A minibinder against a TIR domain-containing protein from a Leptospiraceae bacterium

Target sequence: MEEEKVPKTFISYSWDSEEHKEKMLQLAESLREAGVDCALDQFETSPEEGWAKWMINQVNEADYVLMVCTETYHRRATGHEEEGKGKGVTWEGAVITNLVYNSNSKNNKFIPVLFNIEDQKYIPIFLGSNTFYVLNKFDFEDNGYERCYRHITQQPEVVKKPLGKKIILPKRK

Starting binder, 64 residues: QLSEARYDVITNFAQLMEGELSAEEAERFARSLENSPELSEYYERKFGPFRDEFKAALDRARRR

Predicted starting complex, target first:
């Protein structure tokens, strides 16, 4: 019997609205039901190590971090709308952005997640080349959710075949 | 290396701002910035907008 490692995932998001917070809970719960050990601040009452240390530990320990990119998330992380010269930035947003930027992790650990394709512009620039997913629903009827799940669980849709032997071609004249 | 020192700046800053550092730890962090022009420059570039909050958090930690 083969023992499979349970994937660990952390959801990094901003508290845009009560509806948004409820959506994050639904996403985390759907992933946990599907066998992903998904961490969310809403599952914690008061971490013994404190909220800052707890978040740092989640980012370090996770196999993948889902970064839910919205206008609010982007503003709090970078503080720059075109005219907002530092307005709206929070120290919490700056911390998560710099933790991600200064991680020596593989590029595919930090996964931008969107609920609307229009929010692609809110993906932080240094993650702009990362594969991202648009989630319309939190089940496998949604292609975005399925692809995100395949990423987190390392279940690529197309399996890379083993390398074949080199074909020796005849010499030409 | 350098990325480790920068990582420590980020994590100490976050813990200071949440009130998670002791007075001794907060003072050690402050001294580490003061004693390294490179780390001080890095801190200002990334967290400079929060200077007032940083000073308030340091003052709170020092009063423990």
């Amino acid at each position: 019997m083969e023992e499979e490692k349970v994937p660990k995932t952390f959801i990094s998001y901003s508290w845009d609205s009560e509806e948004h917070k409820e959506k994050m809970l639904q996403l985390a719960e759907s992933l946990r039901e599907a066998g992903v050990d998904c961490a969310l601040d809403q599952f914690e009452t008061s971490p013994e190590e404190g909220w800052a240390k707890w978040m740092i530990n989640q980012v370090n320990e996770a196999d993948y971090v889902l970064m839910v990119c919205t206008e609010t998330y982007h503003r709090r992380a970078t503080g720059h709308e075109e005219e907002g010269k530092g307005k709206g930035v929070t120290w919490e947003g700056a911390v998560i952005t710099n933790l991600v930027y200064n991680s020596n992790s593989k590029n595919n650990k930090f996964i931008p997640v969107l609920f609307n394709i229009e929010d692609q512009k809110y993906i932080p620039i240094f993650l702009g080349s990362n594969t991202f997913y648009v989630l319309n629903k939190f089940d496998f009827e949604d292609n975005g959710y399925e692809r995100c799940y395949r990423h987190i669980t390392q279940q690529p849709e197309v399996v890379k075949k083993p390398l074949g032997k080199k074909i020796i071609l005849p010499k030409r004249k | 290396q350098l990325s480790e020192a920068r990582y420590d700046v980020i994590t100490n800053f976050a813990q200071l701002m949440e009130g998670e550092l002791s007075a001794e730890e907060a003072e050690r962090f402050a001294r580490s910035l003061e004693n390294s022009p490179e780390l001080s420059e890095y801190y200002e570039r990334k967290f400079g907008p929060f200077r007032d909050e940083f000073k308030a958090a340091l003052d709170r930690a020092r009063r423990r």

The site on this TIR domain-containing protein is mostly helical. Trp91, Ala94, Val95 and Leu99 form a nonpolar surface, with Val89 and Thr90 at one end and Asn98 and Asn102 toward the other. Beside it, a loop ending in Gly50 leads into a helix bearing Trp51, Ala52, Lys53, Ile56 and Asn60. The binder covers this site with its first and third helices and with the loop residues Glu20 and Phe50. All structures, and every gain or loss described here, are computational estimates and have not been measured.

The mutant I10L is predicted to bind worse than the starting design. In the first helix, the binder's Ile10 lies against Val95, Asn98, Leu99 and Asn102 of the target. Leucine is the same size but branches farther from the backbone, so shape may matter here, although the mutant yields no reliable model to show how. Ile10 stays.

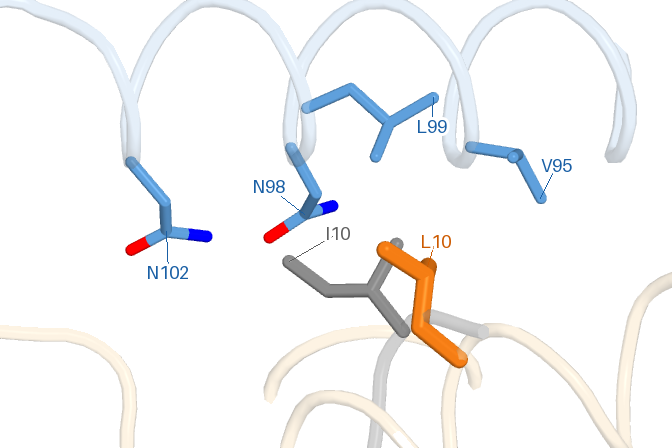
I10L beside target Val95, Asn98, Leu99 and Asn102, with the old side chain gray, the new one orange and target residues blue. The close-ups each come from a single predicted structure, whose polar contacts are dashed; the text counts only contacts that most of the models share.

With F50R, predicted affinity decreases sharply. The binder's Phe50 rests on the target's Val89, Thr90, Trp91 and Ala94. The arginine mutant cannot be placed with confidence, but a flexible, charged side chain is presumably a poor substitute for a ring on this largely nonpolar patch. Phe50 is kept.

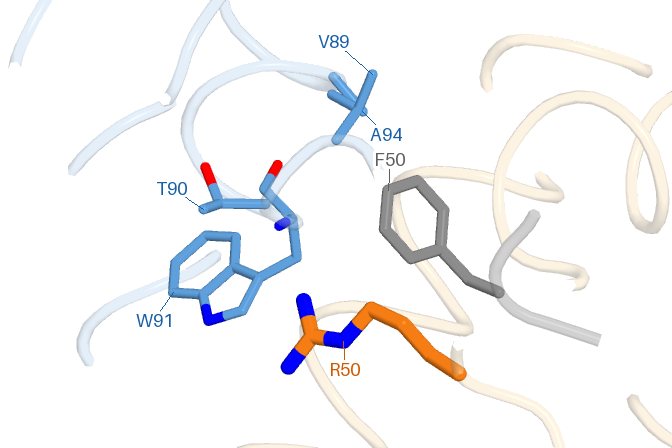
F50R with target Val89, Thr90, Trp91 and Ala94.

The double replacement E18K + E20Q is computed to be unfavorable and is dropped. The binder's Glu18 touches target Ala52 and Trp91, close to the like charge of Glu92. Its Glu20 lies against target Gly50 and Ala52 and hydrogen-bonds to the backbone of Trp51, Ala52 and Lys53. Removing that carboxylate could outweigh any relief of repulsion, but the mutant's pose is uncertain and the two effects cannot be separated.

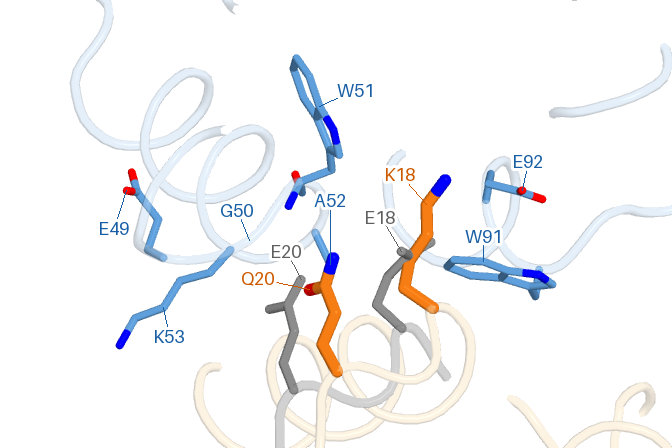
E18K + E20Q with target residues Glu49 to Lys53, Trp91 and Glu92.

F50Q is predicted to impair binding, so phenylalanine remains. No dependable pose emerges. Glutamine carries no charge, which suggests that neutrality is not enough: the patch around the target's Trp91 seems to call for a broad hydrophobic face.

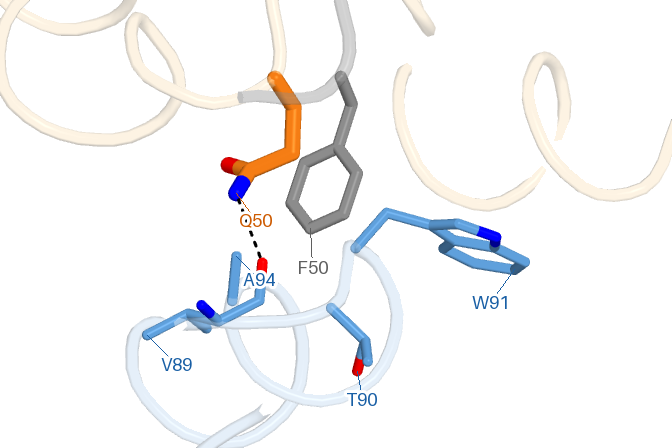
F50Q with target Val89, Thr90, Trp91 and Ala94.

With E18A, the modelled interaction gets stronger, and this mutant becomes the best design so far. Alanine only grazes the target's Ala52 and Trp91, where glutamate made fuller contact, but it puts no negative charge near the target's Glu92. Relief of that repulsion is the likely benefit, perhaps aided by alanine's preference for helices.

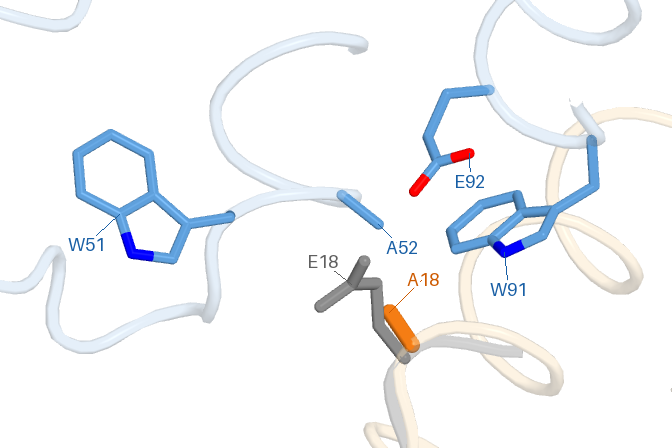
E18A with target Trp51, Ala52, Trp91 and Glu92.

F47Y is predicted to bind much worse than the best design so far and is set aside. Phe47, in the binder's third helix, sits against target Ala94 and Asn98. Tyrosine adds only a hydroxyl, which may be costly to bury or hard to fit, though the model is too uncertain to say.

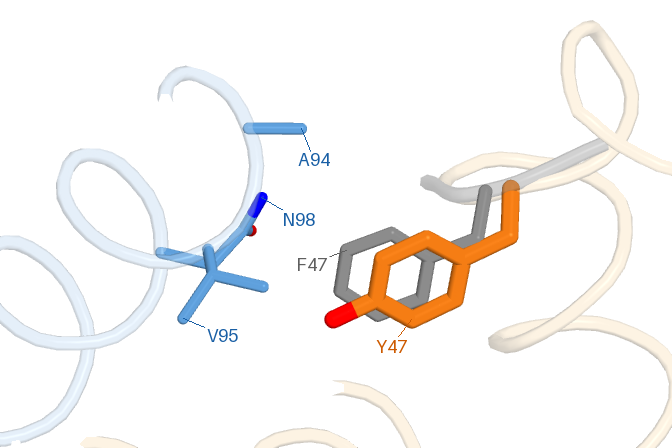
F47Y laid onto the earlier design's pose, with target Ala94, Val95 and Asn98.

Predicted affinity increases with K46S, which joins E18A in the best design so far. The binder's Lys46 simply leans on the target's Asn98, whereas serine forms a hydrogen bond to it. A short polar side chain can plausibly make this bond with little loss of freedom. Elsewhere, the binder's Tyr7 gains contact with target Ile56 and loses its hydrogen bond to Asn60.

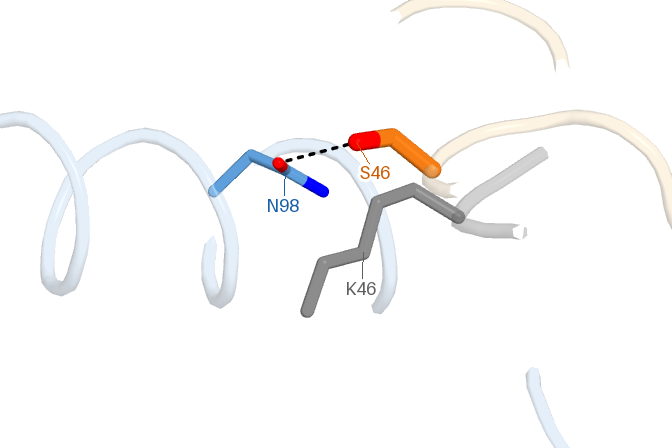
K46S with target Asn98.

F50A is computed to be strongly unfavorable and is not adopted. Alanine keeps no lasting contact with the target, abandoning the patch from Val89 to Ala94. The binder's Phe47 also loses touch with target Val95, and its Glu20 loses the bond to the Lys53 backbone. The ring at position 50 therefore seems to help seat the wider interface.

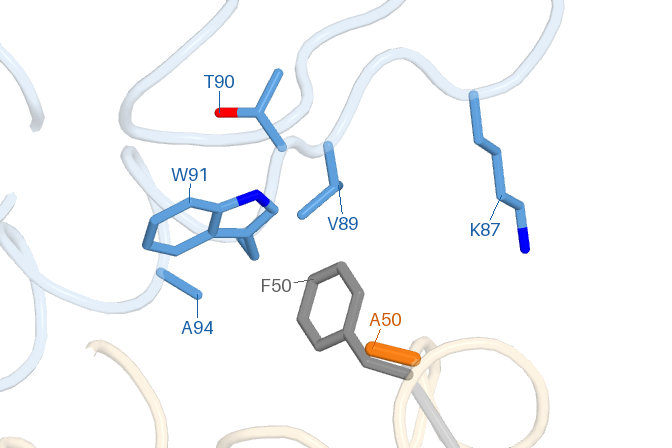
F50A with target Lys87, Val89, Thr90, Trp91 and Ala94.

For I10F + F47I, the modelled interaction gets much weaker, and both original residues stay. The binder's Ile10 meets target Asn98, Leu99 and Asn102, while its Phe47 meets Ala94, Val95 and Asn98. Exchanging them preserves composition but moves the bulk, probably spoiling the fit. No credible pose results, and neither replacement can be blamed individually.

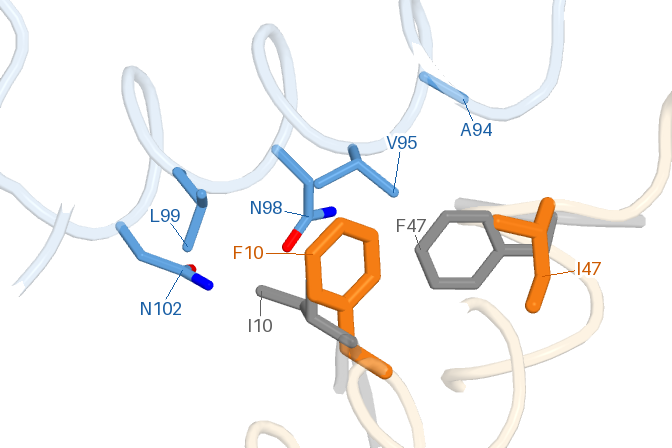
I10F + F47I with target Ala94, Val95, Asn98, Leu99 and Asn102.

The mutant Q1M + F50Y is predicted to bind worse and is discarded. The binder's Gln1 only brushes target Asn104, and methionine makes no steady contact. Tyr50 still covers the target's Thr90, Trp91 and Ala94 and adds a hydrogen bond to the Thr90 backbone, but it gives up Val89, while the binder's Tyr7 leaves Ile56. The new bond may not repay the lost packing, although Q1M could also contribute.

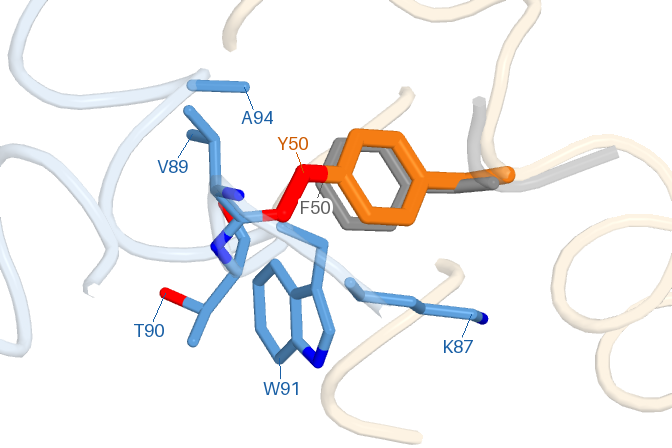
F50Y with target Lys87, Val89, Thr90, Trp91 and Ala94.

I10L, now made in the design carrying E18A and K46S, is predicted to impair binding. Leucine keeps the target's Asn98 and Leu99 but trades Asn102 for Ile56. The binder's Thr11 loses its own contact with Ile56, and its Glu20 no longer bonds to the Lys53 backbone. The different branching apparently unsettles neighboring contacts, and isoleucine is retained.

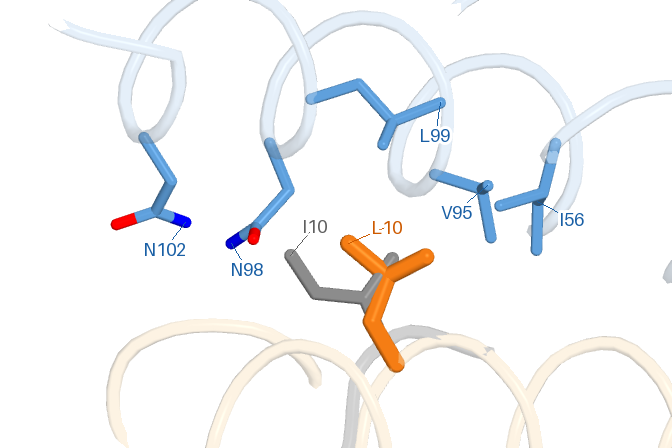
I10L with target Ile56, Val95, Asn98, Leu99 and Asn102.

L2M + Y7F is predicted to improve binding, and both replacements enter the best design so far. Phe7 touches target Ile56, Asn60 and Leu99 just as tyrosine did, without a hydroxyl that had already lost its bond to Asn60. Met2 gives up leucine's contact with target Asn102, which now bonds to the backbone of the binder's Ser3 instead of to its Tyr42. Shedding an unpaired polar group is a plausible gain, but neither replacement is tested alone.

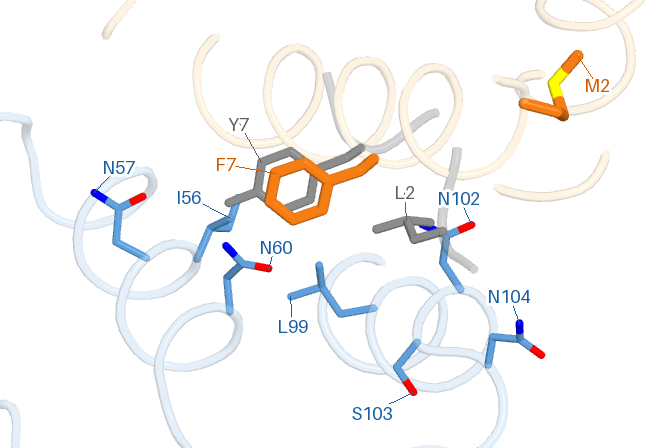
L2M + Y7F with target Ile56, Asn57, Asn60, Leu99 and Asn102 to Asn104.

Predicted affinity decreases with Y42L, so tyrosine stays. By this stage the binder's Tyr42 hydrogen-bonds to target Asn98, which a leucine side chain cannot do, and Leu42 finds no stable contact. The binder's Ser3 and Ile10 also lose target Asn102, and its Phe7 loses Leu99. New contacts from binder Met2 to target Asn102 and from binder Glu20 to target Trp51 evidently do not compensate.

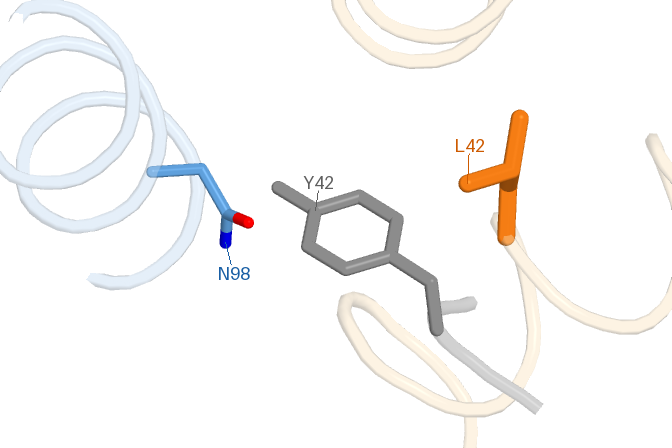
Y42L with target Asn98.

S3L + F47Y is computed to be highly unfavorable and is rejected. The backbone hydrogen bond from binder position 3 to target Asn102 gives way to a glancing contact. Tyr47 meets the same target residues as phenylalanine, Ala94, Val95 and Asn98, with no hydrogen bond to the target for its hydroxyl. The large predicted loss from F47Y alone makes it a likely cause, though S3L may add to it.

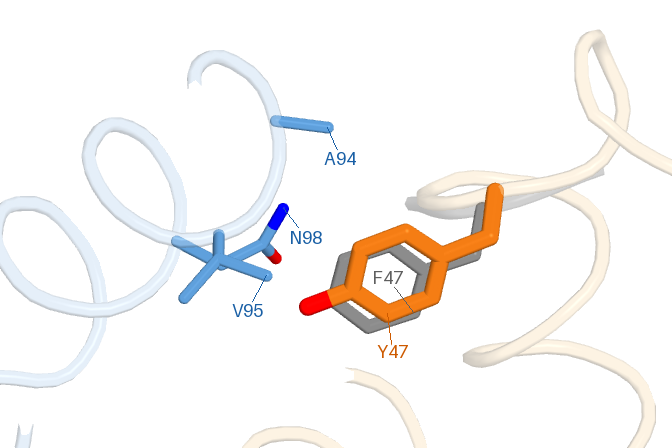
F47Y with target Ala94, Val95 and Asn98.

The mutant E20I is predicted to bind far worse, and glutamate is kept. The binder's Glu20 bonds to the backbone of target Trp51, Ala52 and Lys53 at the start of a helix, where exposed amide groups typically welcome a negative charge. Isoleucine offers neither charge nor hydrogen bonding. That probably explains the loss, although the mutant's position remains unresolved.

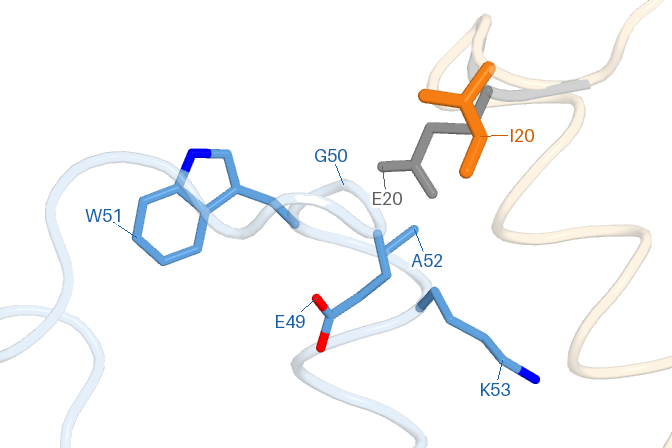
E20I laid onto the earlier design's pose, with target residues Glu49 to Lys53.

With F13Y, the modelled interaction gets weaker, and the replacement is not kept. Both rings lie against the target's Trp91 and Val95, and the only contact lost is between binder Ala18 and target Trp91. The contacts explain little here, though a hydroxyl may be unwelcome in such nonpolar surroundings.

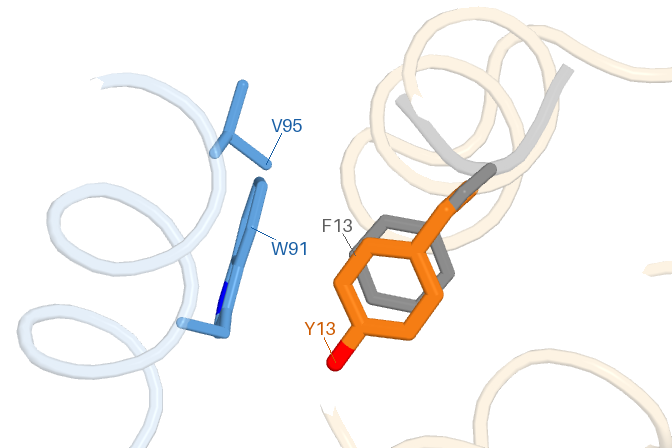
F13Y with target Trp91 and Val95.

Q15K is predicted to impair binding severely, so glutamine stays. The binder's Gln15 lies along target Lys53, whereas lysine leaves it and only skims Ala52, which suggests repulsion between the positive charges. The binder's Glu20 loses its bond to the Lys53 backbone as well. Target Asn102 exchanges the binder's Ser3 and Ile10 for hydrogen bonds to its Arg6 and Tyr42, so the disturbance reaches across the site.

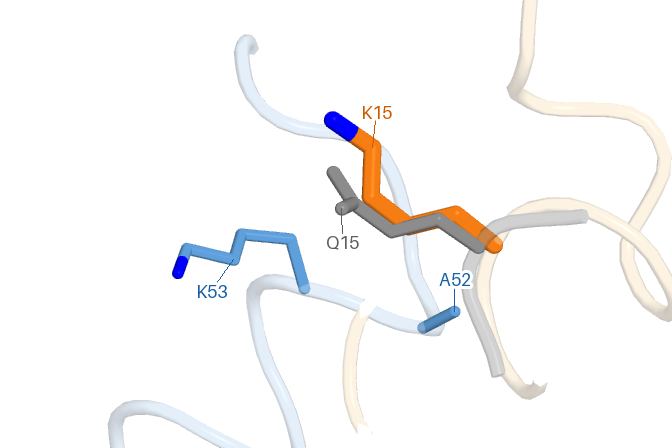
Q15K with target Ala52 and Lys53.

The best design overall carries L2M + Y7F + E18A + K46S. It is predicted to bind far better than the starting design, and its interface is modelled with confidence.

Final binder: QMSEARFDVITNFAQLMAGELSAEEAERFARSLENSPELSEYYERSFGPFRDEFKAALDRARRR

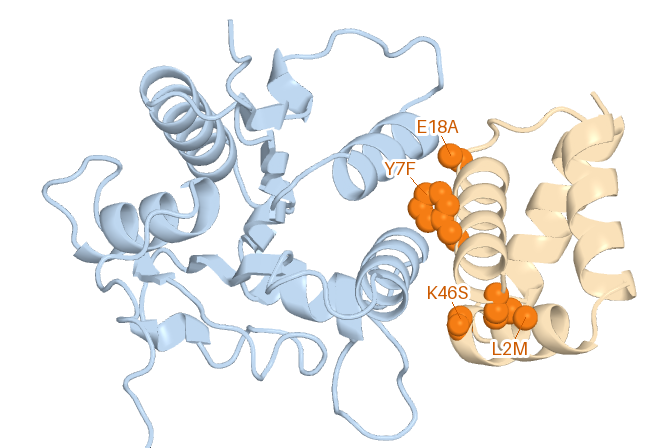
The whole final complex, with the target pale blue, the binder pale orange and the side chains that differ from the start as orange spheres.

The predictions favor a closely fitted hydrophobic center. Binder Phe13, Phe47 and Phe50 cover the target surface around Trp91, Ala94 and Val95, supported by Ala14 and Met17. Phenylalanine is preferred to tyrosine at 13 and 47, and every alternative tried at 50 falls short, with tyrosine tested there only in a pair. Binder position 10 favors isoleucine over leucine beside target Leu99. Phenylalanine also suits position 7, against target Ile56 and Leu99, though its benefit is not separated from that of Met2.

Around this center, the predictions favor polar groups with definite partners: binder Glu20 at the target backbone from Trp51 to Lys53, binder Tyr42 and Ser46 at target Asn98, and the backbone of binder Ser3 at target Asn102. Small, neutral alanine suits binder position 18, and neutral glutamine suits 15. The features to avoid are a negative charge near the target's Glu92, a positive charge beside its Lys53, added hydroxyls on the central rings, and nonpolar replacements for the side chains that make these hydrogen bonds.